The binder covered a stretch of β-sheet on an archaeal Cas2, a CRISPR-associated endoribonuclease. This surface had a hydrophobic centre, bordered by loops and charged side chains.

Target sequence: MITLVIYDIADDSKRTKLSNHIKQYGLRRIQYSGFKGDLNPNDRHVLIQEVSKFLSGDRDSIYVIPLCTSCAKCVSIISKRKGDFVDEDWVKIV

Starting minibinder, 83 residues: SPRNRLTRLIFRAARSILKTTNEEAMTEQTAFLQLIIDLPEENGVEDDEDIPEGENADKYFYTKAQLKEIERLGKRAMKLAAQ

The predicted pose of the binder on its target:
């Protein structure tokens, strides 16, 4: 499934390490903080679990967006923010 | 944080897809995101270490006309989701 990975990482070193990590999955850069490519469900799951180590600030975030008509159920947001997550269908902490 | 205007539109579209039950809005937001991922490949853009910073990076991946259309579609999708 074609997947868009887009992120907002404040720390320059961690941002660069994240981009290199994403490239290892064969994803291509399509904008300054974004990559796209075909990820099978297993690789997407593993990527989601792995990328939390690249978060540094509480405002950092990584969006993993599979592109399909029902994308609302598949978007994953990886962030250090805990607390009042009243809509768990769209936010995951990993 | 070096978030540019296009990146903000993408984040808003993704969050809106998660929240909306309006199928027309979901379709428009999905089409907007599909355009985002298709155009750099159609333009023949290579993955390159010398990507310009900030909003100049967008011009590396997209033509000026494409960026205007991308922003128009993204804003339209947001309006539909707000209804």
């Amino acid at each position: 499934m074609i997947t868009l990975v887009i992120y907002d990482i404040a720390d320059d070193s961690k941002r660069t390490k994240l981009s290199n990590h994403i490239k290892q999955y064969g994803l291509r850069r399509i904008q300054y903080s974004g990559f796209k490519g075909d990820l099978n469900p297993n690789d997407r799951h593993v990527l989601i679990q792995e990328v939390s180590k690249f978060l540094s600030g509480d405002r950092d975030s990584i969006y993993v967006i599979p592109l399909c008509t029902s994308c609302a159920k598949c978007v994953s947001i990886i962030s250090k923010r805990k607390g009042d997550f009243v809509d768990e269908d769209w936010v995951k902490i990993v | 944080s070096p978030r540019n205007r296009l990146t903000r539109l993408i984040f808003r579209a993704a969050r809106s897809i998660l929240k909306t039950t309006n199928e027309e809005a979901m379709t428009e937001q999905t089409a907007f995101l599909q355009l985002i991922i298709d155009l750099p490949e159609e333009n023949g853009v290579e993955d390159d270490e010398d990507i310009p910073e900030g909003e100049n990076a967008d011009k590396y991946f997209y033509t000026k006309a494409q960026l205007k259309e991308i922003e128009r579609l993204g804003k339209r999708a947001m309006k539909l989701a707000a209804q």

All structures and binding effects described here were computed rather than measured, and the predictions may be mistaken.

In the starting model, the binder's first helix lay across target Ile6, Tyr63 and Ile65, and its second covered target Leu4, Lys36 and Leu67. Later binder loops met the target segment from Arg28 to Gln31. Each round modified the best design so far, called the incumbent, and was judged against it.

Round 1 changed binder phenylalanine 11 to methionine, which was predicted to improve binding. From the first helix, both side chains touched target Ile6, Tyr7, Asp8 and Tyr63. The contacts therefore did not explain the gain, although flexible methionine may have fitted more easily than a rigid ring. Met11 was carried forward.

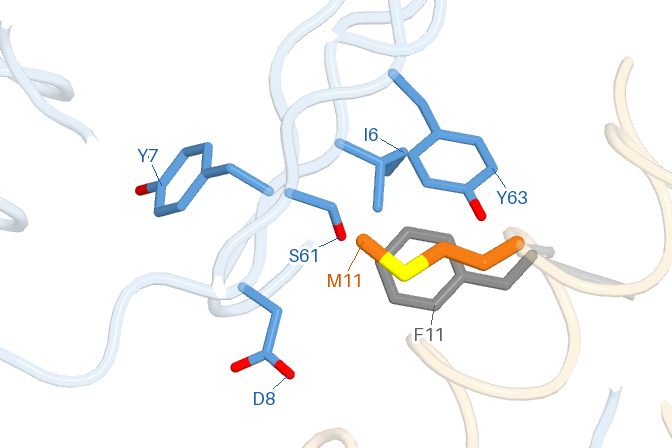
Binder phenylalanine 11 to methionine near target Ile6, Asp8 and Tyr63, with the old side chain gray, the new one orange and target residues blue. Throughout, dashed lines are the polar contacts of just the one model drawn; the description keeps to bonds found in a majority of the models.

Round 2 changed binder lysine 19 to arginine and left predicted binding about the same. This first-helix lysine had no stable target partner, and arginine only grazed target Phe85, suggesting a peripheral position. The incumbent stayed.

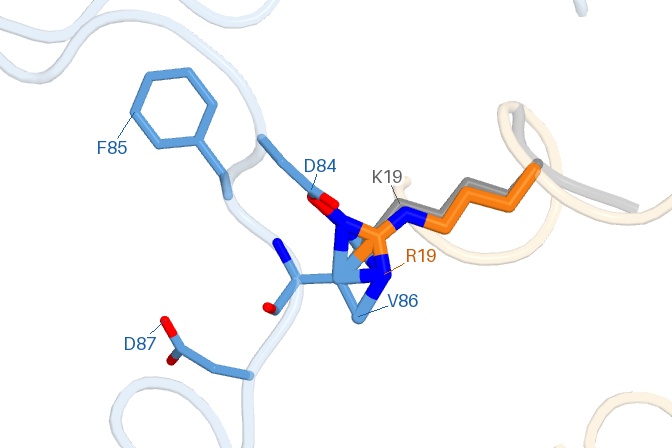
Binder lysine 19 to arginine, with target Asp84, Phe85, Val86 and Asp87.

In round 3, binder phenylalanine 61 to serine was expected to reduce affinity. The ring had reached from a loop to rest against target Arg29, Ile30 and Gln31, whereas small, polar serine made no lasting contact. The binder shifted, and its Pro40 and Ile51 lost their packing, so the ring probably helped seat this whole region. Phe61 was retained.

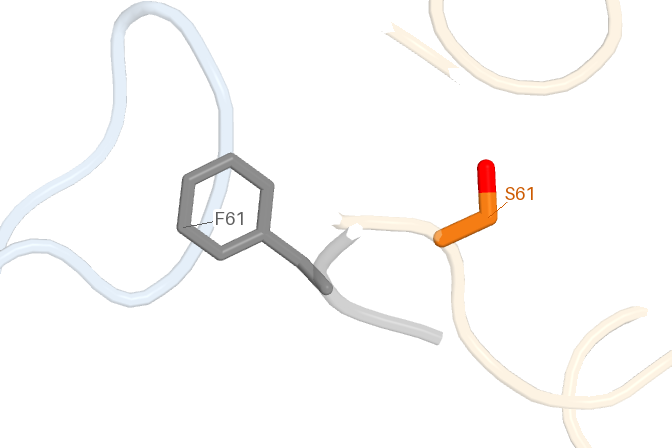
Binder phenylalanine 61 to serine, with the old binder laid onto the new pose.

Round 4 tried binder lysine 19 to glutamine, with no appreciable change in expected affinity. The neutral amide only brushed target Lys73, so the positive charge apparently mattered little here. The substitution was not kept.

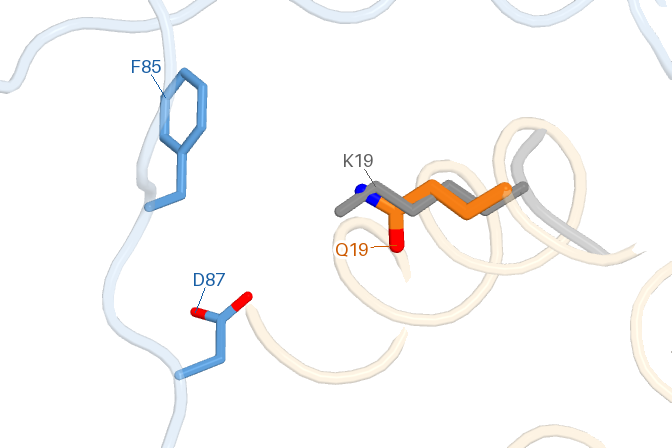
Binder lysine 19 to glutamine, with target Phe85 and Asp87.

Round 5 combined binder isoleucine 17 to lysine with glutamate 23 to proline, and the pair was predicted to improve binding. In the first helix, Ile17 had leaned on target Ala72, while the longer lysine donated a hydrogen bond to the backbone of target Cys71. Binder position 23, in the second helix, had no persistent target contact either way, though proline could have influenced the fold. Neither substitution could be credited alone, and both entered the incumbent.

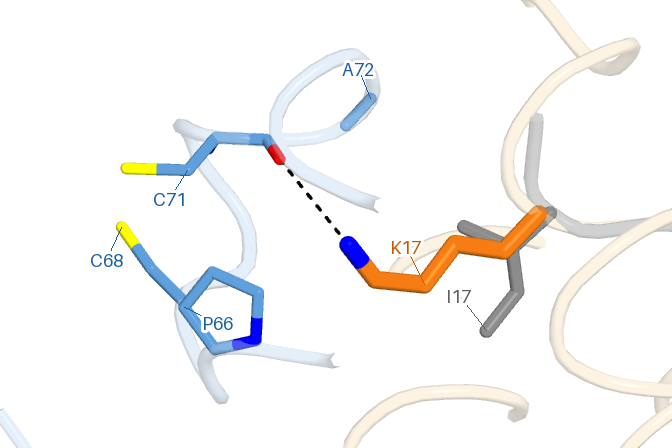
Binder isoleucine 17 to lysine, with target Pro66, Cys68, Cys71 and Ala72.

Round 6 paired binder lysine 19 to arginine with tyrosine 62 to phenylalanine, giving what was expected to be a much weaker binder. The loop residue Tyr62 had hydrogen-bonded to the backbone of target Ile30. The variant could not be placed reliably on the target, so its contacts offered no explanation. It was discarded.

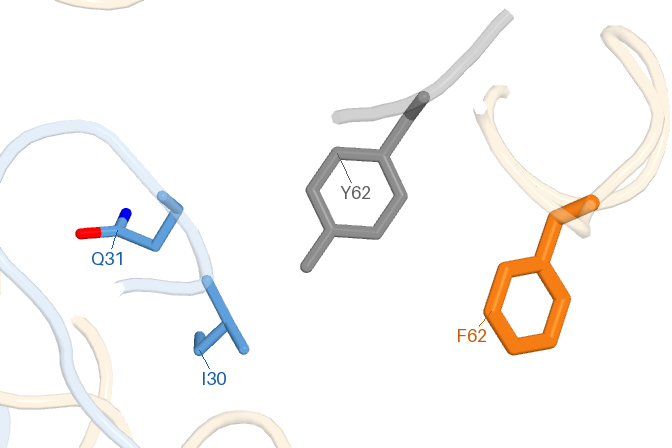
Binder tyrosine 62 to phenylalanine near target Ile30 and Gln31, with the variant laid onto the earlier design's pose.

Round 7 made binder tyrosine 62 to phenylalanine alone, and this was predicted to impair binding severely. Without its hydroxyl, the residue lost the hydrogen bond and merely skimmed target Ile30 and Gln31. Farther away, binder Thr7 lost its bond to target Ser33. This substitution could thus account for the previous result, although which lost contact mattered was uncertain. The incumbent stood.

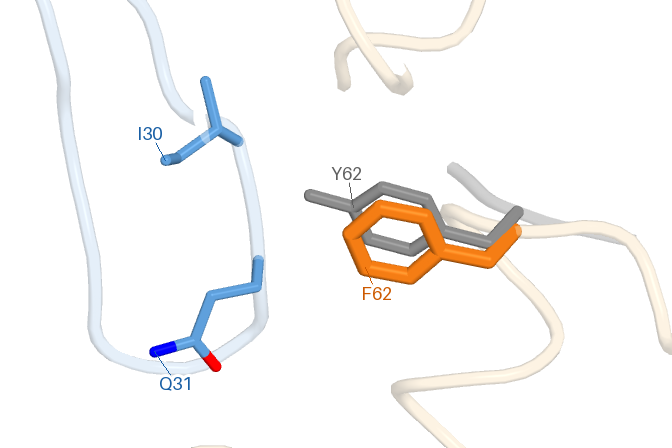
Binder tyrosine 62 to phenylalanine, with target Ile30 and Gln31.

In round 8, binder glutamine 34 to methionine and isoleucine 36 to valine were together expected to reduce affinity sharply. Both lay in the second helix. Methionine packed more fully against target Leu67, and valine, like isoleucine, scarcely reached target Ile30. These local contacts did not explain the decline, though binder Asn4 and Thr7 lost contacts with target Tyr32 and Ser33. Neither substitution was adopted.

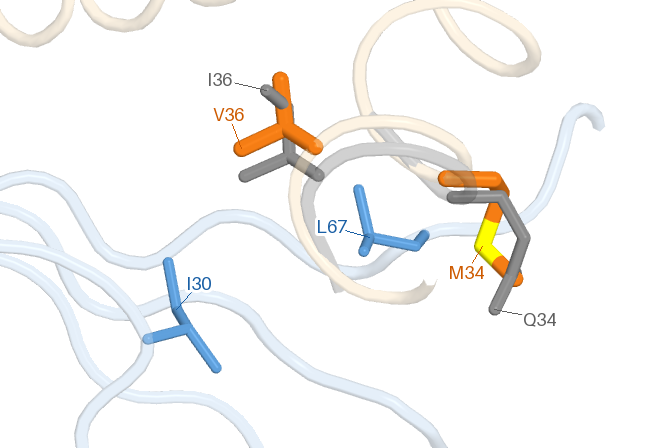
Binder glutamine 34 to methionine and isoleucine 36 to valine, with target Ile30 and Leu67.

Round 9 joined binder glutamate 41 to serine with tyrosine 62 to phenylalanine and was predicted to impair binding greatly. Serine removed the second helix's salt bridge to target Lys36, while phenylalanine lay against target Gln31 without bonding to Ile30. The binder also moved on the surface. Because Phe62 alone had been costly in this incumbent, the share due to serine was unclear. Both were dropped.

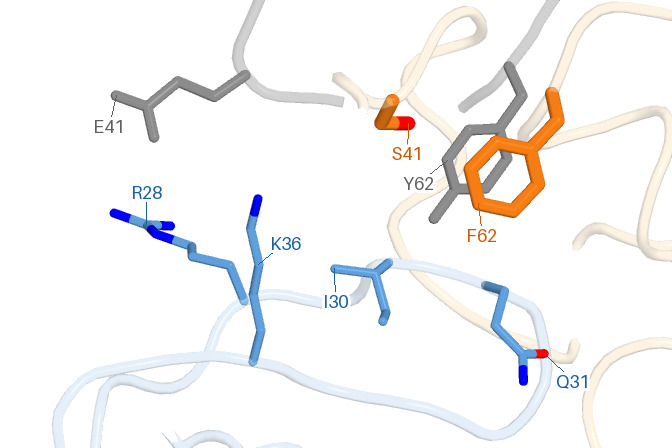
Binder tyrosine 62 to phenylalanine and glutamate 41 to serine, with target Arg28, Ile30, Gln31 and Lys36.

Round 10 changed binder lysine 19 to arginine and leucine 33 to phenylalanine, and the result was expected to be a stronger binder. From the second helix, leucine had touched target Leu67, but the larger ring spanned target Leu4, Ile65 and Leu67. Binder Arg19 remained at the fringe. Since arginine alone had been neutral in an earlier incumbent, fuller hydrophobic coverage was a plausible cause, though Phe33 was not tested separately. Both were kept.

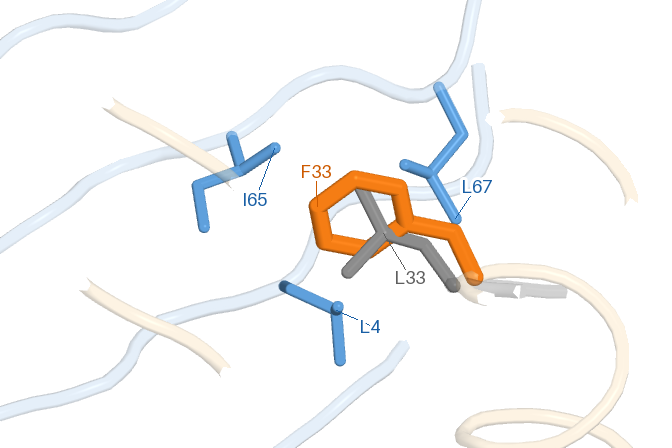
Binder leucine 33 to phenylalanine, with target Leu4, Ile65 and Leu67.

In round 11, binder proline 40 to alanine was expected to enhance affinity. Both residues sat against target Ile30, but elsewhere binder Lys17, Thr30 and Gln34 gained contacts with target Val75, Thr69 and Leu67, respectively. Alanine suits a helix better than proline does, and may have let the second helix settle more closely. This variant became the incumbent.

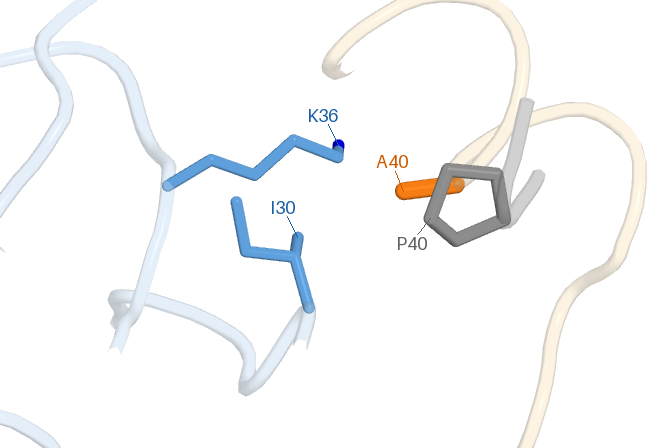
Binder proline 40 to alanine, with target Ile30 and Lys36.

Round 12 changed binder methionine 11 to valine, which was predicted to impair binding substantially. The short, branched side chain kept its contact with target Tyr63 but lost target Ile6, Tyr7 and Asp8, and the binder changed position. Hydrophobicity without reach seemed insufficient, and Met11 stayed.

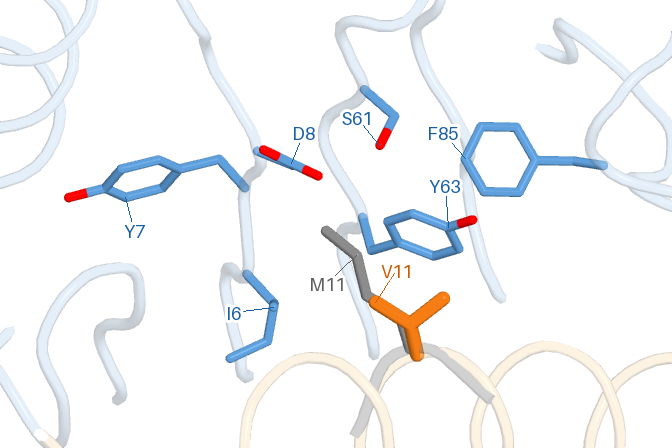
Binder methionine 11 to valine, with target Ile6, Tyr7, Asp8 and Tyr63.

Round 13 brought together binder arginine 3 to glutamate and arginine 19 to leucine, and a weaker binder was expected. In the opening loop, Arg3 had formed a salt bridge with target Asp12, bonded to the backbone of target Ala10 and touched target Tyr32, despite lying near the like charge of target Arg15. Glutamate kept none of these contacts, while binder Leu19 gained packing against target Val86. The lost network was a plausible cause, but the effects were not separated. The incumbent was unchanged.

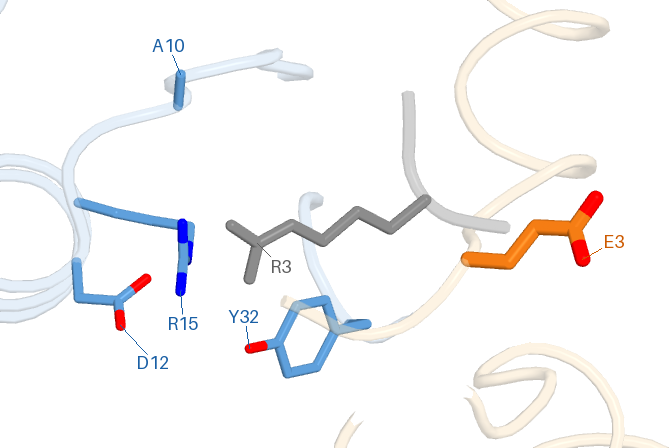
Binder arginine 3 to glutamate, with target Ala10, Asp12, Arg15 and Tyr32.

In round 14, binder tyrosine 62 to methionine left predicted affinity essentially unchanged. Methionine gave up the hydrogen bond to target Ile30 and touched that residue only lightly. The bond thus appeared dispensable here, and its loss alone seemed an incomplete account of round 7. Tyr62 remained in the incumbent.

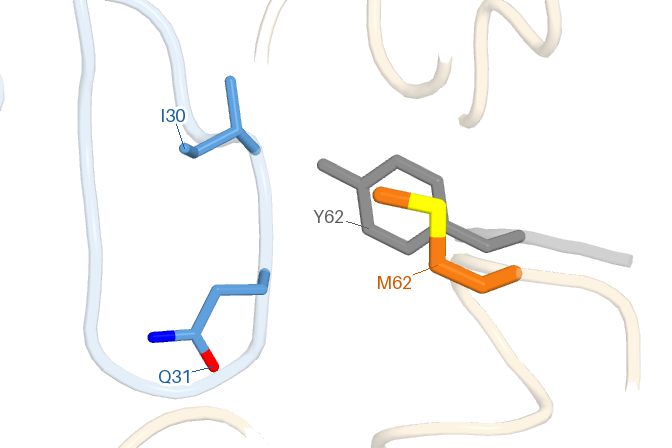
Binder tyrosine 62 to methionine, with target Ile30 and Gln31.

Round 15 combined binder methionine 11 to glutamate with isoleucine 51 to leucine and was expected to reduce affinity greatly. Glutamate still met target Tyr63 but lost the other packing and brought a negative charge close to target Asp8. The loop residue Leu51 preserved contact with target Arg29. Repulsion and poorer packing were reasonable explanations, although neither substitution was isolated. Both were rejected.

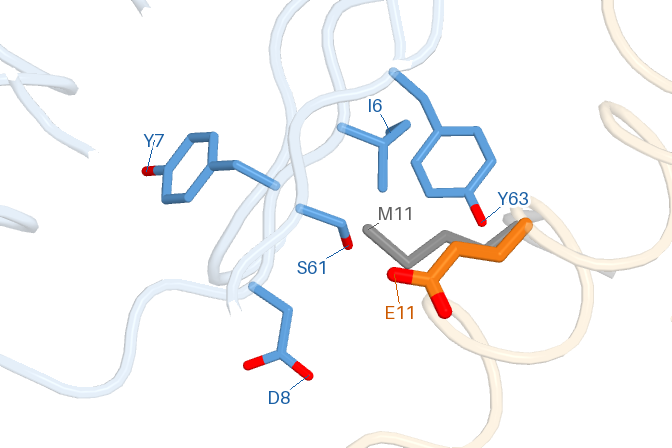
Binder methionine 11 to glutamate, with target Ile6, Tyr7, Asp8 and Tyr63.

Round 16 paired binder glutamate 41 to aspartate with tyrosine 62 to phenylalanine and was predicted to improve binding. Glutamate had formed salt bridges with target Arg28 and Lys36, and the shorter aspartate kept only the latter. Phenylalanine again lacked the bond to target Ile30, while binder Thr7 gained packing against target Ser33. These contacts did not readily explain the gain. Either Asp41 or the substitutions adopted since round 9 may have altered the effect of Phe62. Both new residues were kept.

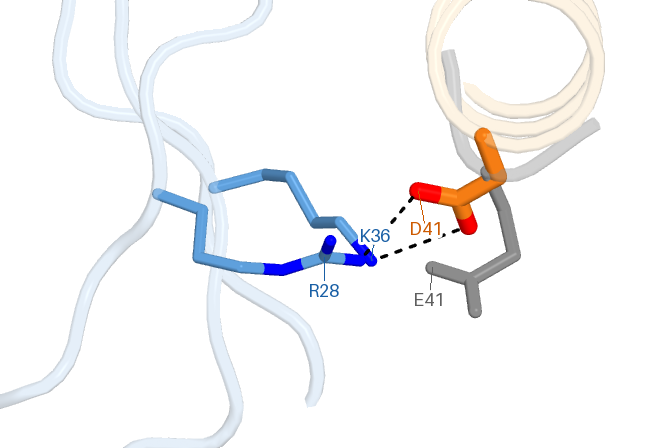
Binder glutamate 41 to aspartate, with target Arg28 and Lys36.

This design was the best overall and was expected to be a far stronger binder than the starting one. It carried Met11, Lys17, Arg19, Pro23, Phe33, Ala40, Asp41 and Phe62.

Final sequence: SPRNRLTRLIMRAARSKLRTTNPEAMTEQTAFFQLIIDLADENGVEDDEDIPEGENADKYFFTKAQLKEIERLGKRAMKLAAQ

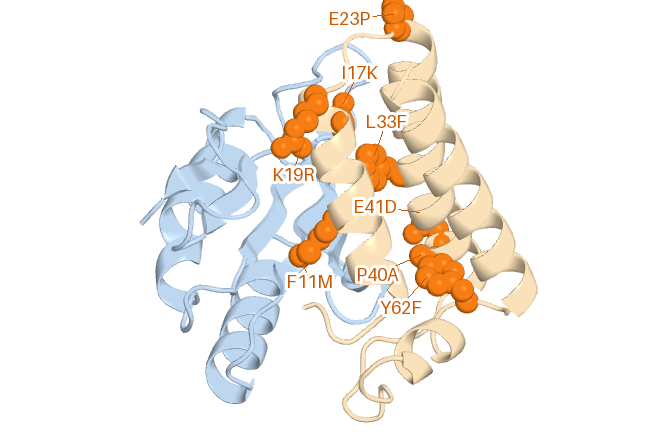
The final complex, with the target pale blue, the binder pale orange and side chains that differ from the start as orange spheres.

The predictions favored a binder that covered the sheet with hydrophobic side chains of sufficient reach: flexible methionine at position 11 against target Ile6 and Tyr63, and aromatic rings at 33, over target Leu4, Ile65 and Leu67, and at 61, along target Arg29 to Tyr32. Alanine was preferred to proline at binder position 40. Around this core, the favored designs offered arginine at 3 to target Asp12, lysine at 17 to the backbone near target Cys71, and an acidic residue at 41 to target Lys36, although these positions, like 33, were varied only in pairs.

Binder position 19 appeared tolerant, whereas the preference at 62 depended on the rest of the design. The predictions argued against a short or acidic side chain at 11, a small polar one at 61, and the combination of methionine at 34 with valine at 36.